# Fitting a nanobody to the chaperone FliS

How can a binder cover oily side chains while satisfying the charges beside them? This site on FliS, a flagellar export chaperone from Vagococcus, poses that problem: its helices display methionines, leucines and aromatic rings next to glutamates and glutamines, which are costly to pull out of water without a partner.

All structures and outcomes here are computed, so they are plausible predictions that no measurement has confirmed.

Target sequence: MGYQKGVNAYKNSQILTASPKKIIDLLLEGAVKQIKLAQLALDQDNFEAVNIHLIKAQDIILELKLSVDTTVEGDIPNQLIEMYEFMFSRLVTANMEKDLELMELVIQMLEEFRETWQQL

Starting nanobody sequence: QLQLVESGGGLVQAGGSMRLSCAASGFTDIFTIGWHRQAPGKQRELVAKIIFGKERYDDSVKGRFTISRDNTKNTVYLQMNSLKVEDTAVYYCAASVPESTKLERYWGQGTQVTVSS

Folding the sequences together gives this model.
Amino acid sequence: MGYQKGVNAYKNSQILTASPKKIIDLLLEGAVKQIKLAQLALDQDNFEAVNIHLIKAQDIILELKLSVDTTVEGDIPNQLIEMYEFMFSRLVTANMEKDLELMELVIQMLEEFRETWQQL
Amino acid sequence: QLQLVESGGGLVQAGGSMRLSCAASGFTDIFTIGWHRQAPGKQRELVAKIIFGKERYDDSVKGRFTISRDNTKNTVYLQMNSLKVEDTAVYYCAASVPESTKLERYWGQGTQVTVSS
Repeated sequence: MGYQKGVNAYKNSQILTASPKKIIDLLLEGAVKQIKLAQLALDQDNFEAVNIHLIKAQDIILELKLSVDTTVEGDIPNQLIEMYEFMFSRLVTANMEKDLELMELVIQMLEEFRETWQQL
Repeated sequence: QLQLVESGGGLVQAGGSMRLSCAASGFTDIFTIGWHRQAPGKQRELVAKIIFGKERYDDSVKGRFTISRDNTKNTVYLQMNSLKVEDTAVYYCAASVPESTKLERYWGQGTQVTVSS
């Protein structure tokens, strides 16, 4: 029941926008780009830019989290949500502590998830 | 203690089937889990992996191998069908876990799969 509703919304979106798979891929790519820009800004001691880019990455991760279809049965929707919440939390801490390792951790997770999810 | 234990390997004739199991004990937050293999004289290579129900396969095994995960037992399986002599290798279970500031990789000890002609 919920799965069929999600499929219909997906089809309607395809008429007017990029496909949901393509949209998810663009969000993942965008999040990685923003975190990398934050790393570059930190190398230049530009803490204002670090904050701007990490907040943009957090916003993208929130959009990814909200895109999870919670009507799908089983544990996978909750696992995806927990993954995105973990990433969000790590970026908050990375911004507070200006921690390049935490930024890199989130990049690595996003890139491996994107590779598998997009079958690259 | 964190441990990956493979089972199910052995000798099988070409064209046959075999199922490998990997029990992941002590893990609470596995991000990626899957199978790699190492044939004699070759580097270890990815066979299949799974992230939250999404599967990825090496091209050499697509359509013949299926990875699956039992959500309740923290166990991952590799169903291998239409086996070829080229599939002969030690098969390793591997898991990636986000631990504080790093993505840590864990390996099992491996199980031998031998495909005879």

Residues are numbered sequentially along each chain, not by an antibody scheme. Each variant makes two changes to the current lead, the best binder so far, which at first is the starting nanobody.

## 1. Arg56 to Tyr and Thr101 to Ser

Binder Arg56 forms a salt bridge with target Glu115, rests on Thr116 and hydrogen-bonds to the backbone of Glu115 and Leu120. Binder Thr101 touches target Leu102. Would you keep this variant or drop it?

Drop it; predicted binding suffers. Ser101 still meets target Leu102, and Tyr56 lies against target Thr116 and Gln119. A new backbone hydrogen bond between binder Tyr57 and target Gln119 apparently cannot replace arginine's polar bonds.

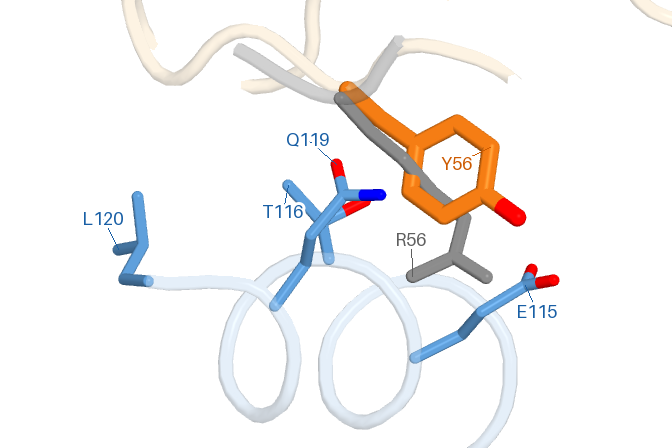
Arg56 to Tyr, with the old side chain gray, the new one orange, and target Glu115, Thr116, Gln119 and Leu120 blue. Each close-up shows one of several predicted models, with close polar atoms joined by dashes; some don't hold up in repeat predictions, and the text doesn't count them.

## 2. Glu55 to Thr and Arg56 to Tyr

Binder Glu55 has a backbone hydrogen bond to target Gln119, while binder Arg56 pairs with target Glu115. Is predicted binding lower or higher after these changes?

Lower. Thr55 only grazes the target, and Tyr56 touches target Glu115 without balancing its charge. The missing arginine, shared with the previous variant, is the likeliest cause.

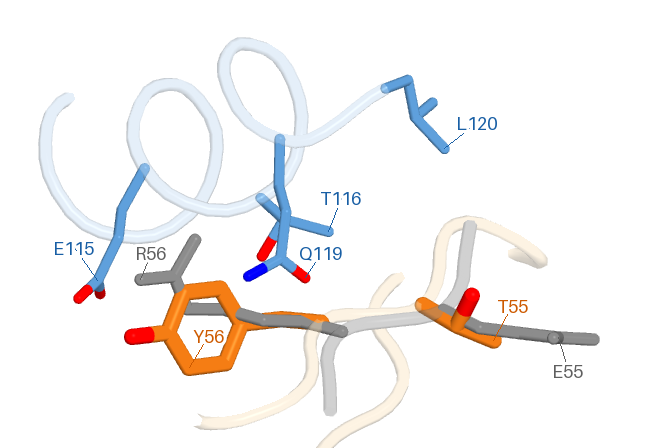
Arg56 to Tyr and Glu55 to Thr, beside target Glu115, Thr116 and Gln119.

## 3. Phe31 to Val and Thr32 to His

Binder Phe31 sits against target Met83, Met109, Glu112 and Phe113, and binder Thr32 hydrogen-bonds to that glutamate. Do these changes strengthen or weaken the complex?

They are predicted to weaken it greatly. No reliable bound arrangement emerges, so contacts cannot explain why. Valine may be too small to replace the ring, or histidine too bulky to replace threonine.

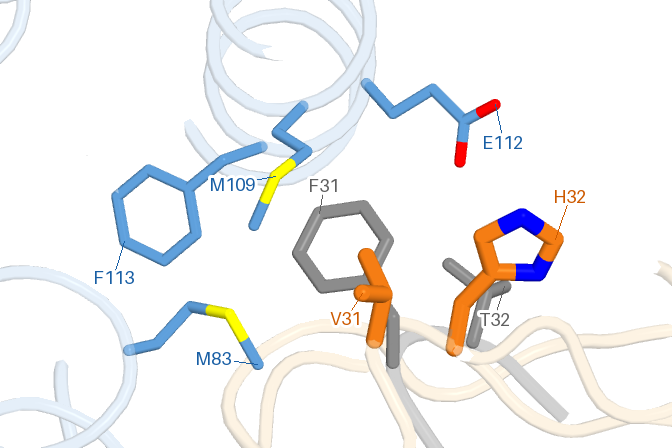
Phe31 to Val and Thr32 to His, with target Met83, Met109, Glu112 and Phe113.

## 4. Lys54 to Phe and Thr101 to Leu

Binder Lys54 leans on target Trp117, and binder Thr101 on target Leu102. Would you keep this variant?

Drop it; modelled binding suffers. Phe54 reaches target Leu16, Ile76, Leu80, Phe113 and Leu120, and Leu101 adds target Glu101. However, binder Phe31, Ile51 and Arg56 each lose an interaction, suggesting that the added bulk shifts the nanobody.

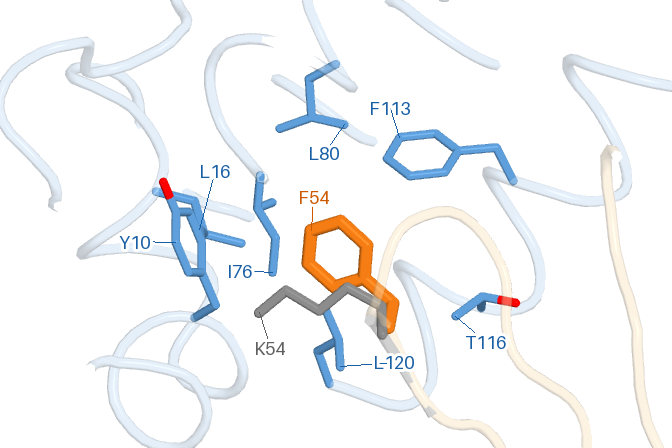
Lys54 to Phe near target Leu16, Ile76 and Phe113, with the old binder laid onto the new pose.

## 5. Phe31 to Arg and Glu55 to Trp

Binder Phe31 covers target Met83 and Met109, and binder Glu55 makes a backbone bond to target Gln119. Is binding lower or higher afterward?

Far lower, by prediction. The variant has no dependable placement from which to read contacts. Putting a charge among methionines is plausibly costly, though the large tryptophan may contribute.

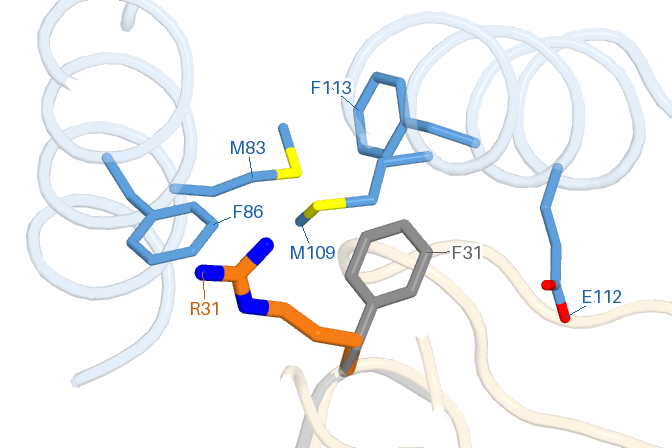
Phe31 to Arg near target Met83, Met109 and Phe113, with the variant laid onto the earlier pose.

## 6. Phe52 to Leu and Lys54 to Leu

Binder Phe52 contacts target Gln79, Leu80 and Met83, while binder Lys54 meets target Trp117. Do two leucines strengthen or weaken the complex?

Neither; predicted binding is about the same, and the current lead stays. Leu52 retains the ring's partners and adds target Phe113, while Leu54 reaches target Leu16, Phe113 and Leu120. Lost polar bonds to target Glu112 and Glu115 may cancel the extra packing.

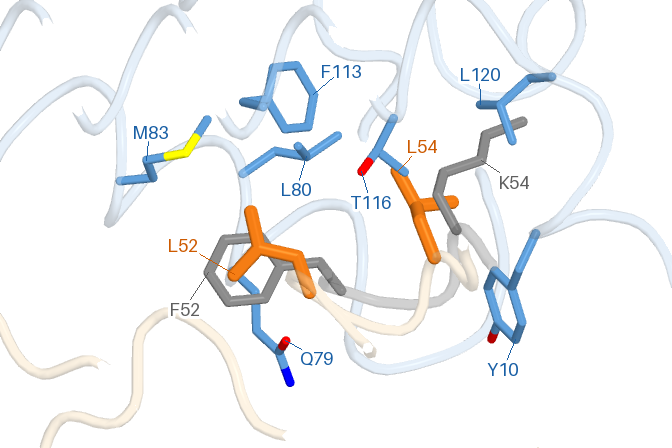
Phe52 to Leu and Lys54 to Leu, with target Gln79, Leu80, Met83, Phe113 and Leu120.

## 7. Lys54 to Gly and Glu55 to Asp

Binder Lys54 and Glu55 engage target Trp117 and Gln119, respectively. Would you keep or drop these shorter replacements?

Drop them; computed binding suffers. Asp55 gains a salt bridge with target Lys11, but Gly54 hardly reaches the surface, and binder Thr32 loses its hydrogen bond to target Glu112. The new charge pair probably repays too little.

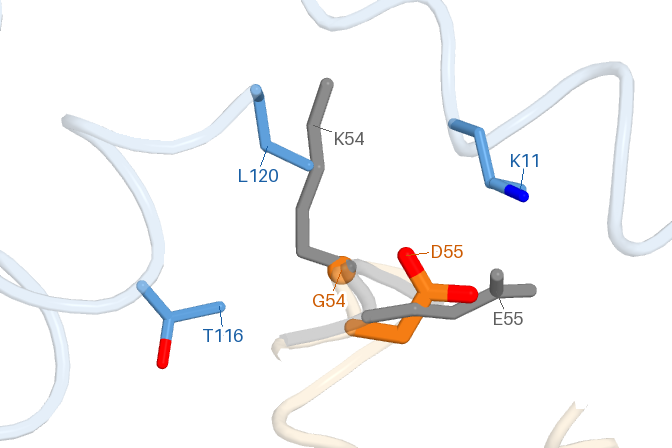
Lys54 to Gly and Glu55 to Asp near target Lys11, Thr116 and Leu120, with the old binder laid onto the new pose.

## 8. Arg56 to Leu and Leu103 to Ser

Binder Arg56 bonds to target Glu115 and Leu120, while binder Leu103 skims target Leu105, Gln108, Met109 and Glu112. Is predicted binding lower or higher afterward?

Much lower. The modelled position is too uncertain to interpret. Leucine cannot supply arginine's charge or side-chain hydrogen bonds, and serine offers little oily surface, so both changes may hurt.

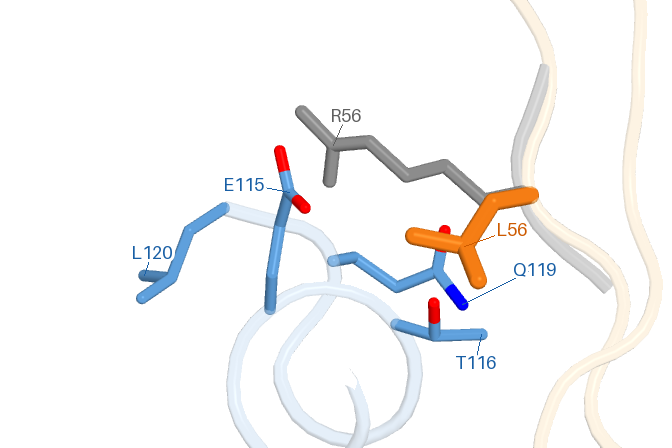
Arg56 to Leu near target Glu115 and Leu120, with the variant laid onto the earlier pose.

## 9. Phe52 to Leu and Arg56 to Tyr

Binder Phe52 rests on target Gln79, Leu80 and Met83, and binder Arg56 pairs with target Glu115. Does this combination strengthen or weaken the modelled complex?

It weakens it sharply, leaving no trustworthy arrangement to inspect. Each change fares less badly in its earlier pairings, so disturbing both anchors together may be the problem.

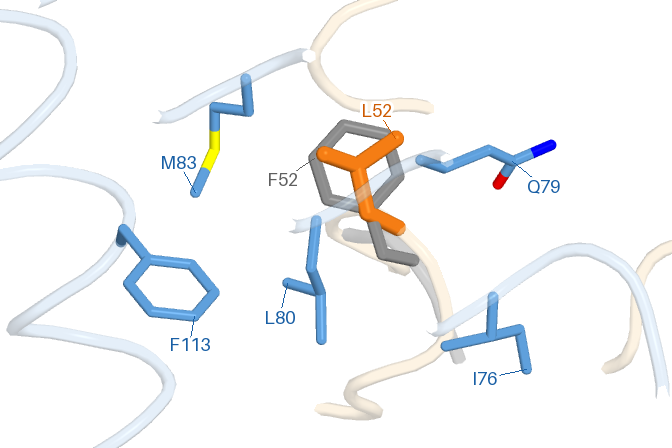
Phe52 to Leu, with target Gln79, Leu80, Met83 and Phe113.

## 10. Lys54 to Leu and Ser100 to Gly

Binder Lys54 touches target Trp117, while binder Ser100 only brushes target Arg90, Leu102 and Leu105. Would you keep this variant or drop it?

Keep it; predicted binding improves, making it the current lead. Leu54 nestles among target Leu16, Phe113, Thr116, Trp117 and Leu120, while Gly100 stays peripheral. Binder Thr32 and Arg56 each lose a hydrogen bond, but leucine probably suits this oily patch better than lysine. Glycine may also help by relaxing its loop, where binder Thr101 now meets target Glu101.

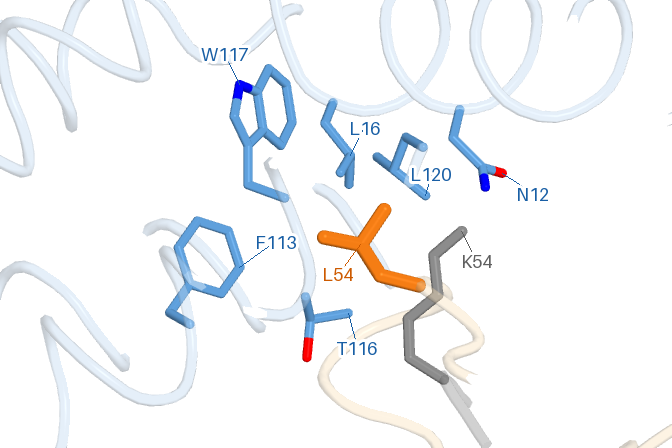
Lys54 to Leu, with target Leu16, Phe113, Trp117 and Leu120.

## 11. Glu55 to Thr and Thr101 to Arg

In the current lead, Glu55 scarcely meets the target. Binder Thr101 hydrogen-bonds to target Glu101 and touches Leu102. Is predicted binding lower or higher after these changes?

Higher, and this variant becomes the current lead. Arg101 retains both neighbours and adds a salt bridge with target Asp99, a plausible benefit at this acidic edge. Thr55 makes little contact but may share the credit, as binder Arg56 regains its bond to the backbone of target Glu115.

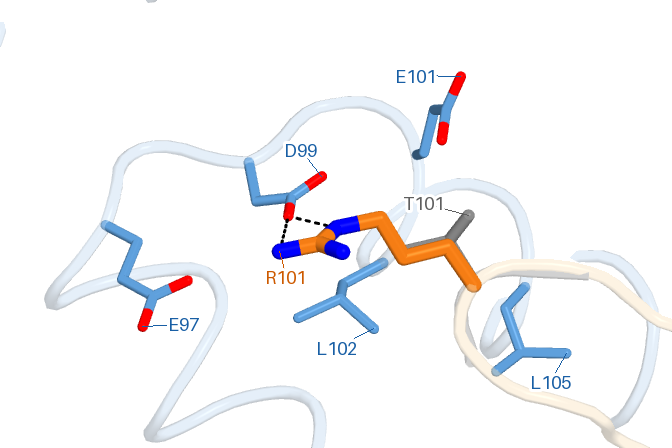
Thr101 to Arg, with target Asp99, Glu101 and Leu102.

## 12. Phe31 to Asn and Arg56 to Asn

Binder Phe31 covers target Met83, Met109 and Glu112, while binder Arg56 holds target Glu115. Do two asparagines strengthen or weaken the complex?

They are expected to weaken it. Asn31 hydrogen-bonds to target Glu112 and Asn56 to target Gln119, but they give up target Met83 and Glu115, respectively. Binder Lys49 also loses its bridge to target Glu112. The new bonds seem a poor trade for packing and charge pairing.

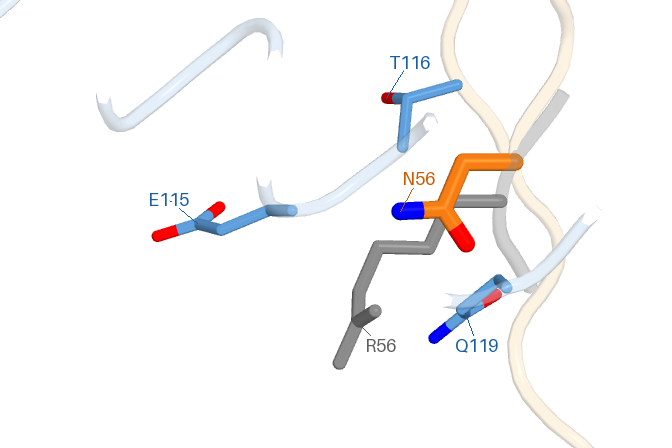
Arg56 to Asn, with target Glu115, Thr116 and Gln119.

## 13. Thr32 to His and Phe52 to Trp

In the current lead, Thr32 again hydrogen-bonds to target Glu112, and binder Phe52 lies on target Gln79, Leu80 and Met83. Would you keep the larger side chains?

Drop them; predicted binding suffers badly. His32 preserves the hydrogen bond, but Trp52 retains only target Met83, and binder Lys49 loses its salt bridges. The extra bulk may push the surfaces out of register.

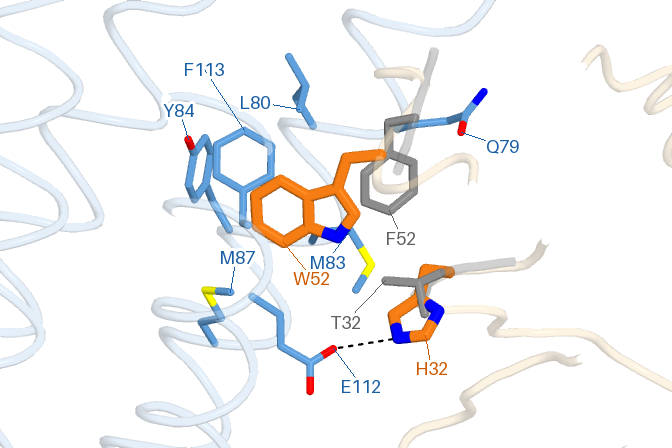
Phe52 to Trp and Thr32 to His, with target Gln79, Leu80, Met83 and Glu112.

## 14. Gly100 to Glu and Lys102 to Ser

Binder Gly100 grazes target Leu102 and Leu105, and binder Lys102 lightly touches target Glu101 and Leu105. Is computed binding lower or higher afterward?

Lower. Glu100 gains a salt bridge and a backbone hydrogen bond with target Arg90, Ser102 remains marginal, and binder Arg101 loses its packing against target Glu101. These contacts do not readily explain the decline; a more negative loop may suit this acidic region poorly.

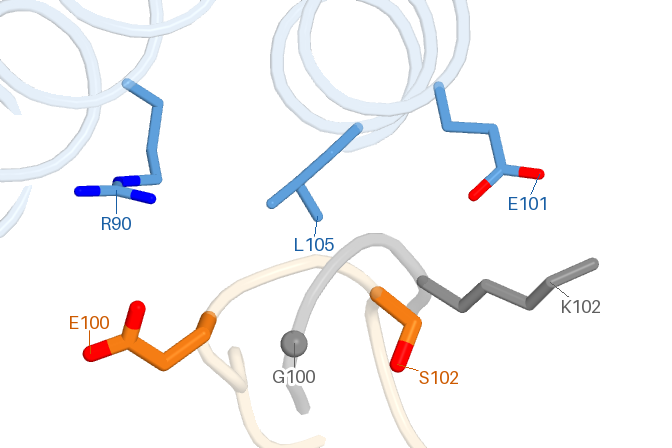
Gly100 to Glu and Lys102 to Ser, with target Arg90, Glu101 and Leu105.

## 15. Lys49 to His and Leu103 to Ser

Binder Lys49 forms salt bridges with target Glu112 and Glu115, and binder Leu103 now rests on target Met109. Do these changes strengthen or weaken the predicted complex?

They weaken it severely. His49, shorter and mostly neutral, hydrogen-bonds to target Thr116 instead, and Ser103 leaves the methionine. Binder Arg105 picks up target Glu112, apparently without making up for the lost charge pairing and packing.

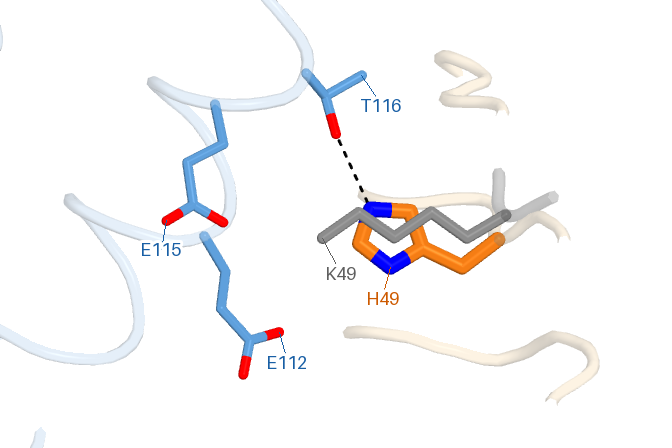
Lys49 to His, with target Glu112, Glu115 and Thr116.

## 16. Phe31 to Pro and Phe52 to Ile

Both binder rings touch target Met83, with Phe31 also on target Met109 and Glu112, and Phe52 on target Gln79 and Leu80. Would you keep this variant or drop it?

Drop it; modelled binding falls steeply. Pro31 makes no lasting contact, and Ile52 keeps only target Gln79 and Leu80. Binder Leu103 also leaves target Met109, so uncovered methionines are a likely cause.

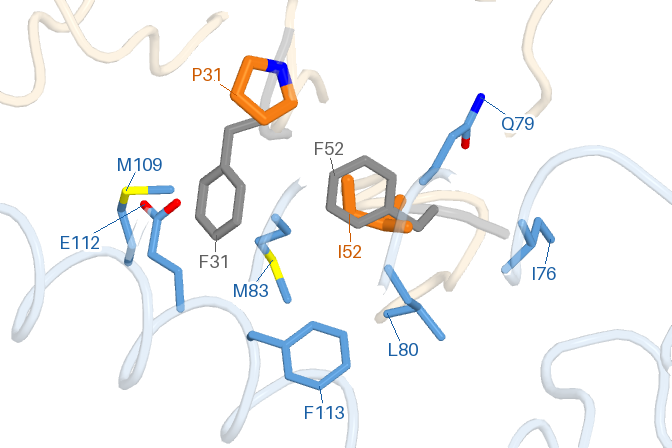
Phe52 to Ile and Phe31 to Pro, with target Gln79, Leu80, Met83 and Met109.

## 17. Phe31 to Trp and Tyr57 to Leu

Binder Phe31 contacts target Met83, Met109 and Glu112, and binder Tyr57 has a backbone hydrogen bond to target Gln119. Is predicted binding lower or higher afterward?

Lower. Trp31 adds target Met87 and a hydrogen bond to the backbone of target Met109. However, Leu57 lacks the bond to target Gln119, and binder Lys49 loses its bridge to target Glu112. These losses may outweigh the gains, and either change could be responsible.

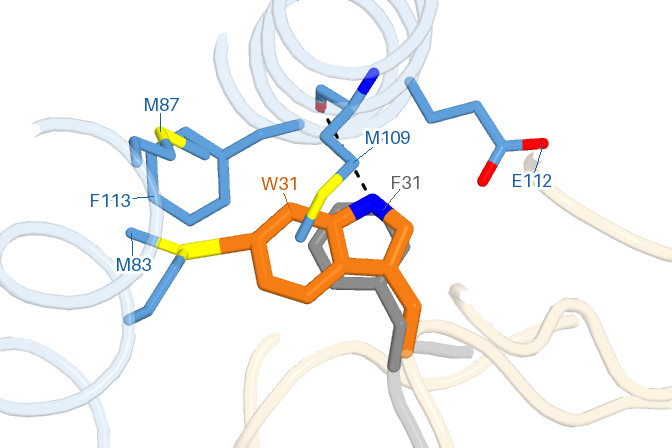
Phe31 to Trp, with target Met83, Met87, Met109 and Glu112.

## 18. Arg101 to Tyr and Arg105 to Tyr

Binder Arg101 pairs with target Asp99 and touches Glu101 and Leu102, while binder Arg105 just reaches target Glu112. Do two tyrosines strengthen or weaken the complex?

They weaken it in the prediction. Tyr101 hydrogen-bonds to target Glu97 but cannot form the salt bridge, and Tyr105 stays marginal. Removing two positive charges near an acidic surface is the probable cost.

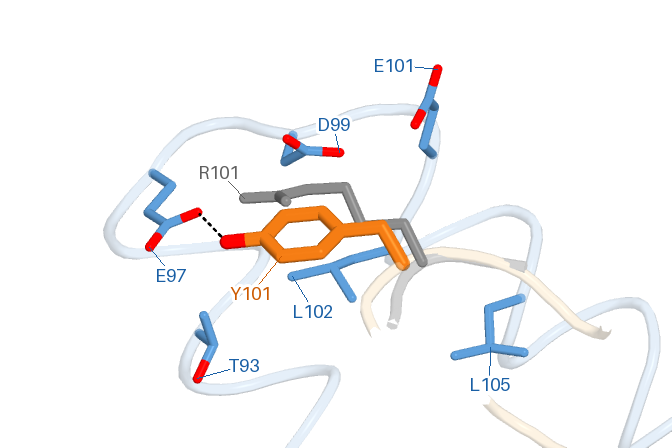
Arg101 to Tyr, with target Glu97, Asp99, Glu101 and Leu102.

## 19. Phe31 to Tyr and Phe52 to Ala

Binder Phe31 meets target Met83, Met109 and Glu112, and binder Phe52 meets target Gln79, Leu80 and Met83. Would you keep this variant or drop it?

Keep it; predicted binding improves, and it becomes the current lead. Tyr31 covers both methionines and hydrogen-bonds to the backbone of target Met109, while Ala52 still touches target Gln79 and Leu80. Binder Gly53 gains a backbone hydrogen bond to target Gln79, and binder Leu54 reaches target Ile76. Alanine may let the loop settle closer, though its effect cannot be separated from tyrosine's.

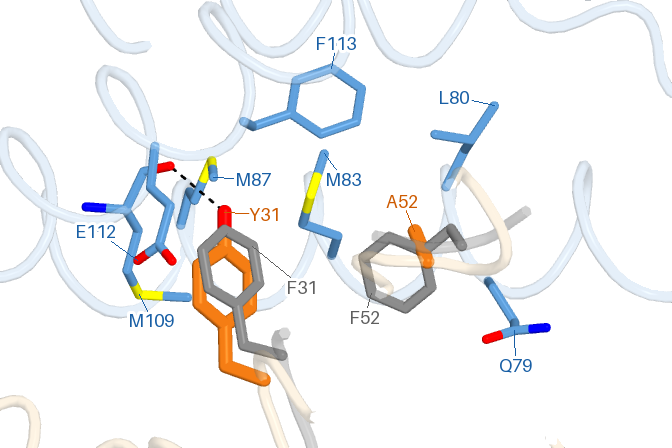
Phe31 to Tyr and Phe52 to Ala, with target Gln79, Leu80, Met83 and Met109.

## What the predictions favor

Variant 19 is the best overall, with a confidently modelled interface and far better predicted binding than the start. It carries Phe31 to Tyr, Phe52 to Ala, Lys54 to Leu, Glu55 to Thr, Ser100 to Gly and Thr101 to Arg.

Final sequence: QLQLVESGGGLVQAGGSMRLSCAASGFTDIYTIGWHRQAPGKQRELVAKIIAGLTRYDDSVKGRFTISRDNTKNTVYLQMNSLKVEDTAVYYCAASVPEGRKLERYWGQGTQVTVSS

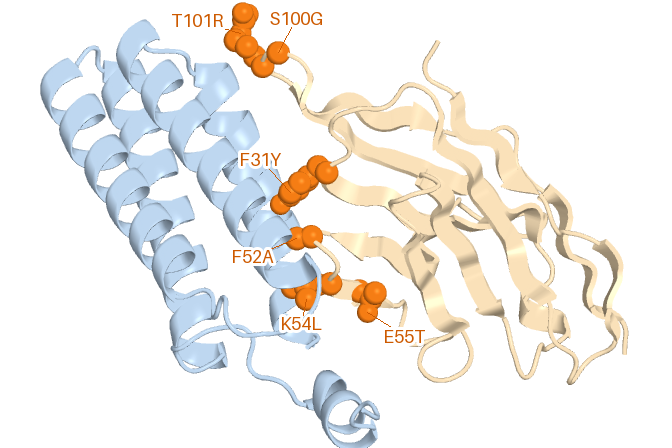
The final complex, with the target pale blue, the binder pale orange and side chains that differ from the start as orange spheres.

Because changes come in pairs, preferences at single positions are inferences. Over the target's oily surface, the predictions favor a six-membered aromatic ring at binder position 31, best as tyrosine alongside alanine at 52, and leucine at 54. Binder Ile51, Pro98 and Leu103 extend that packing.

Facing the target's acids, they favor long, positive binder side chains: Lys49 at target Glu112, Arg56 at target Glu115, and Arg101 at target Asp99 and Glu101. The binder's compact Thr32 and the backbone hydrogen bonds of its Gly53 and Tyr57 complete the fit.

They argue against removing those positive charges, making the loop around binder position 100 more negative, giving up the ring at 31, or enlarging 32 and 52 together. New contacts appear most useful when they leave the methionines covered and the acids partnered.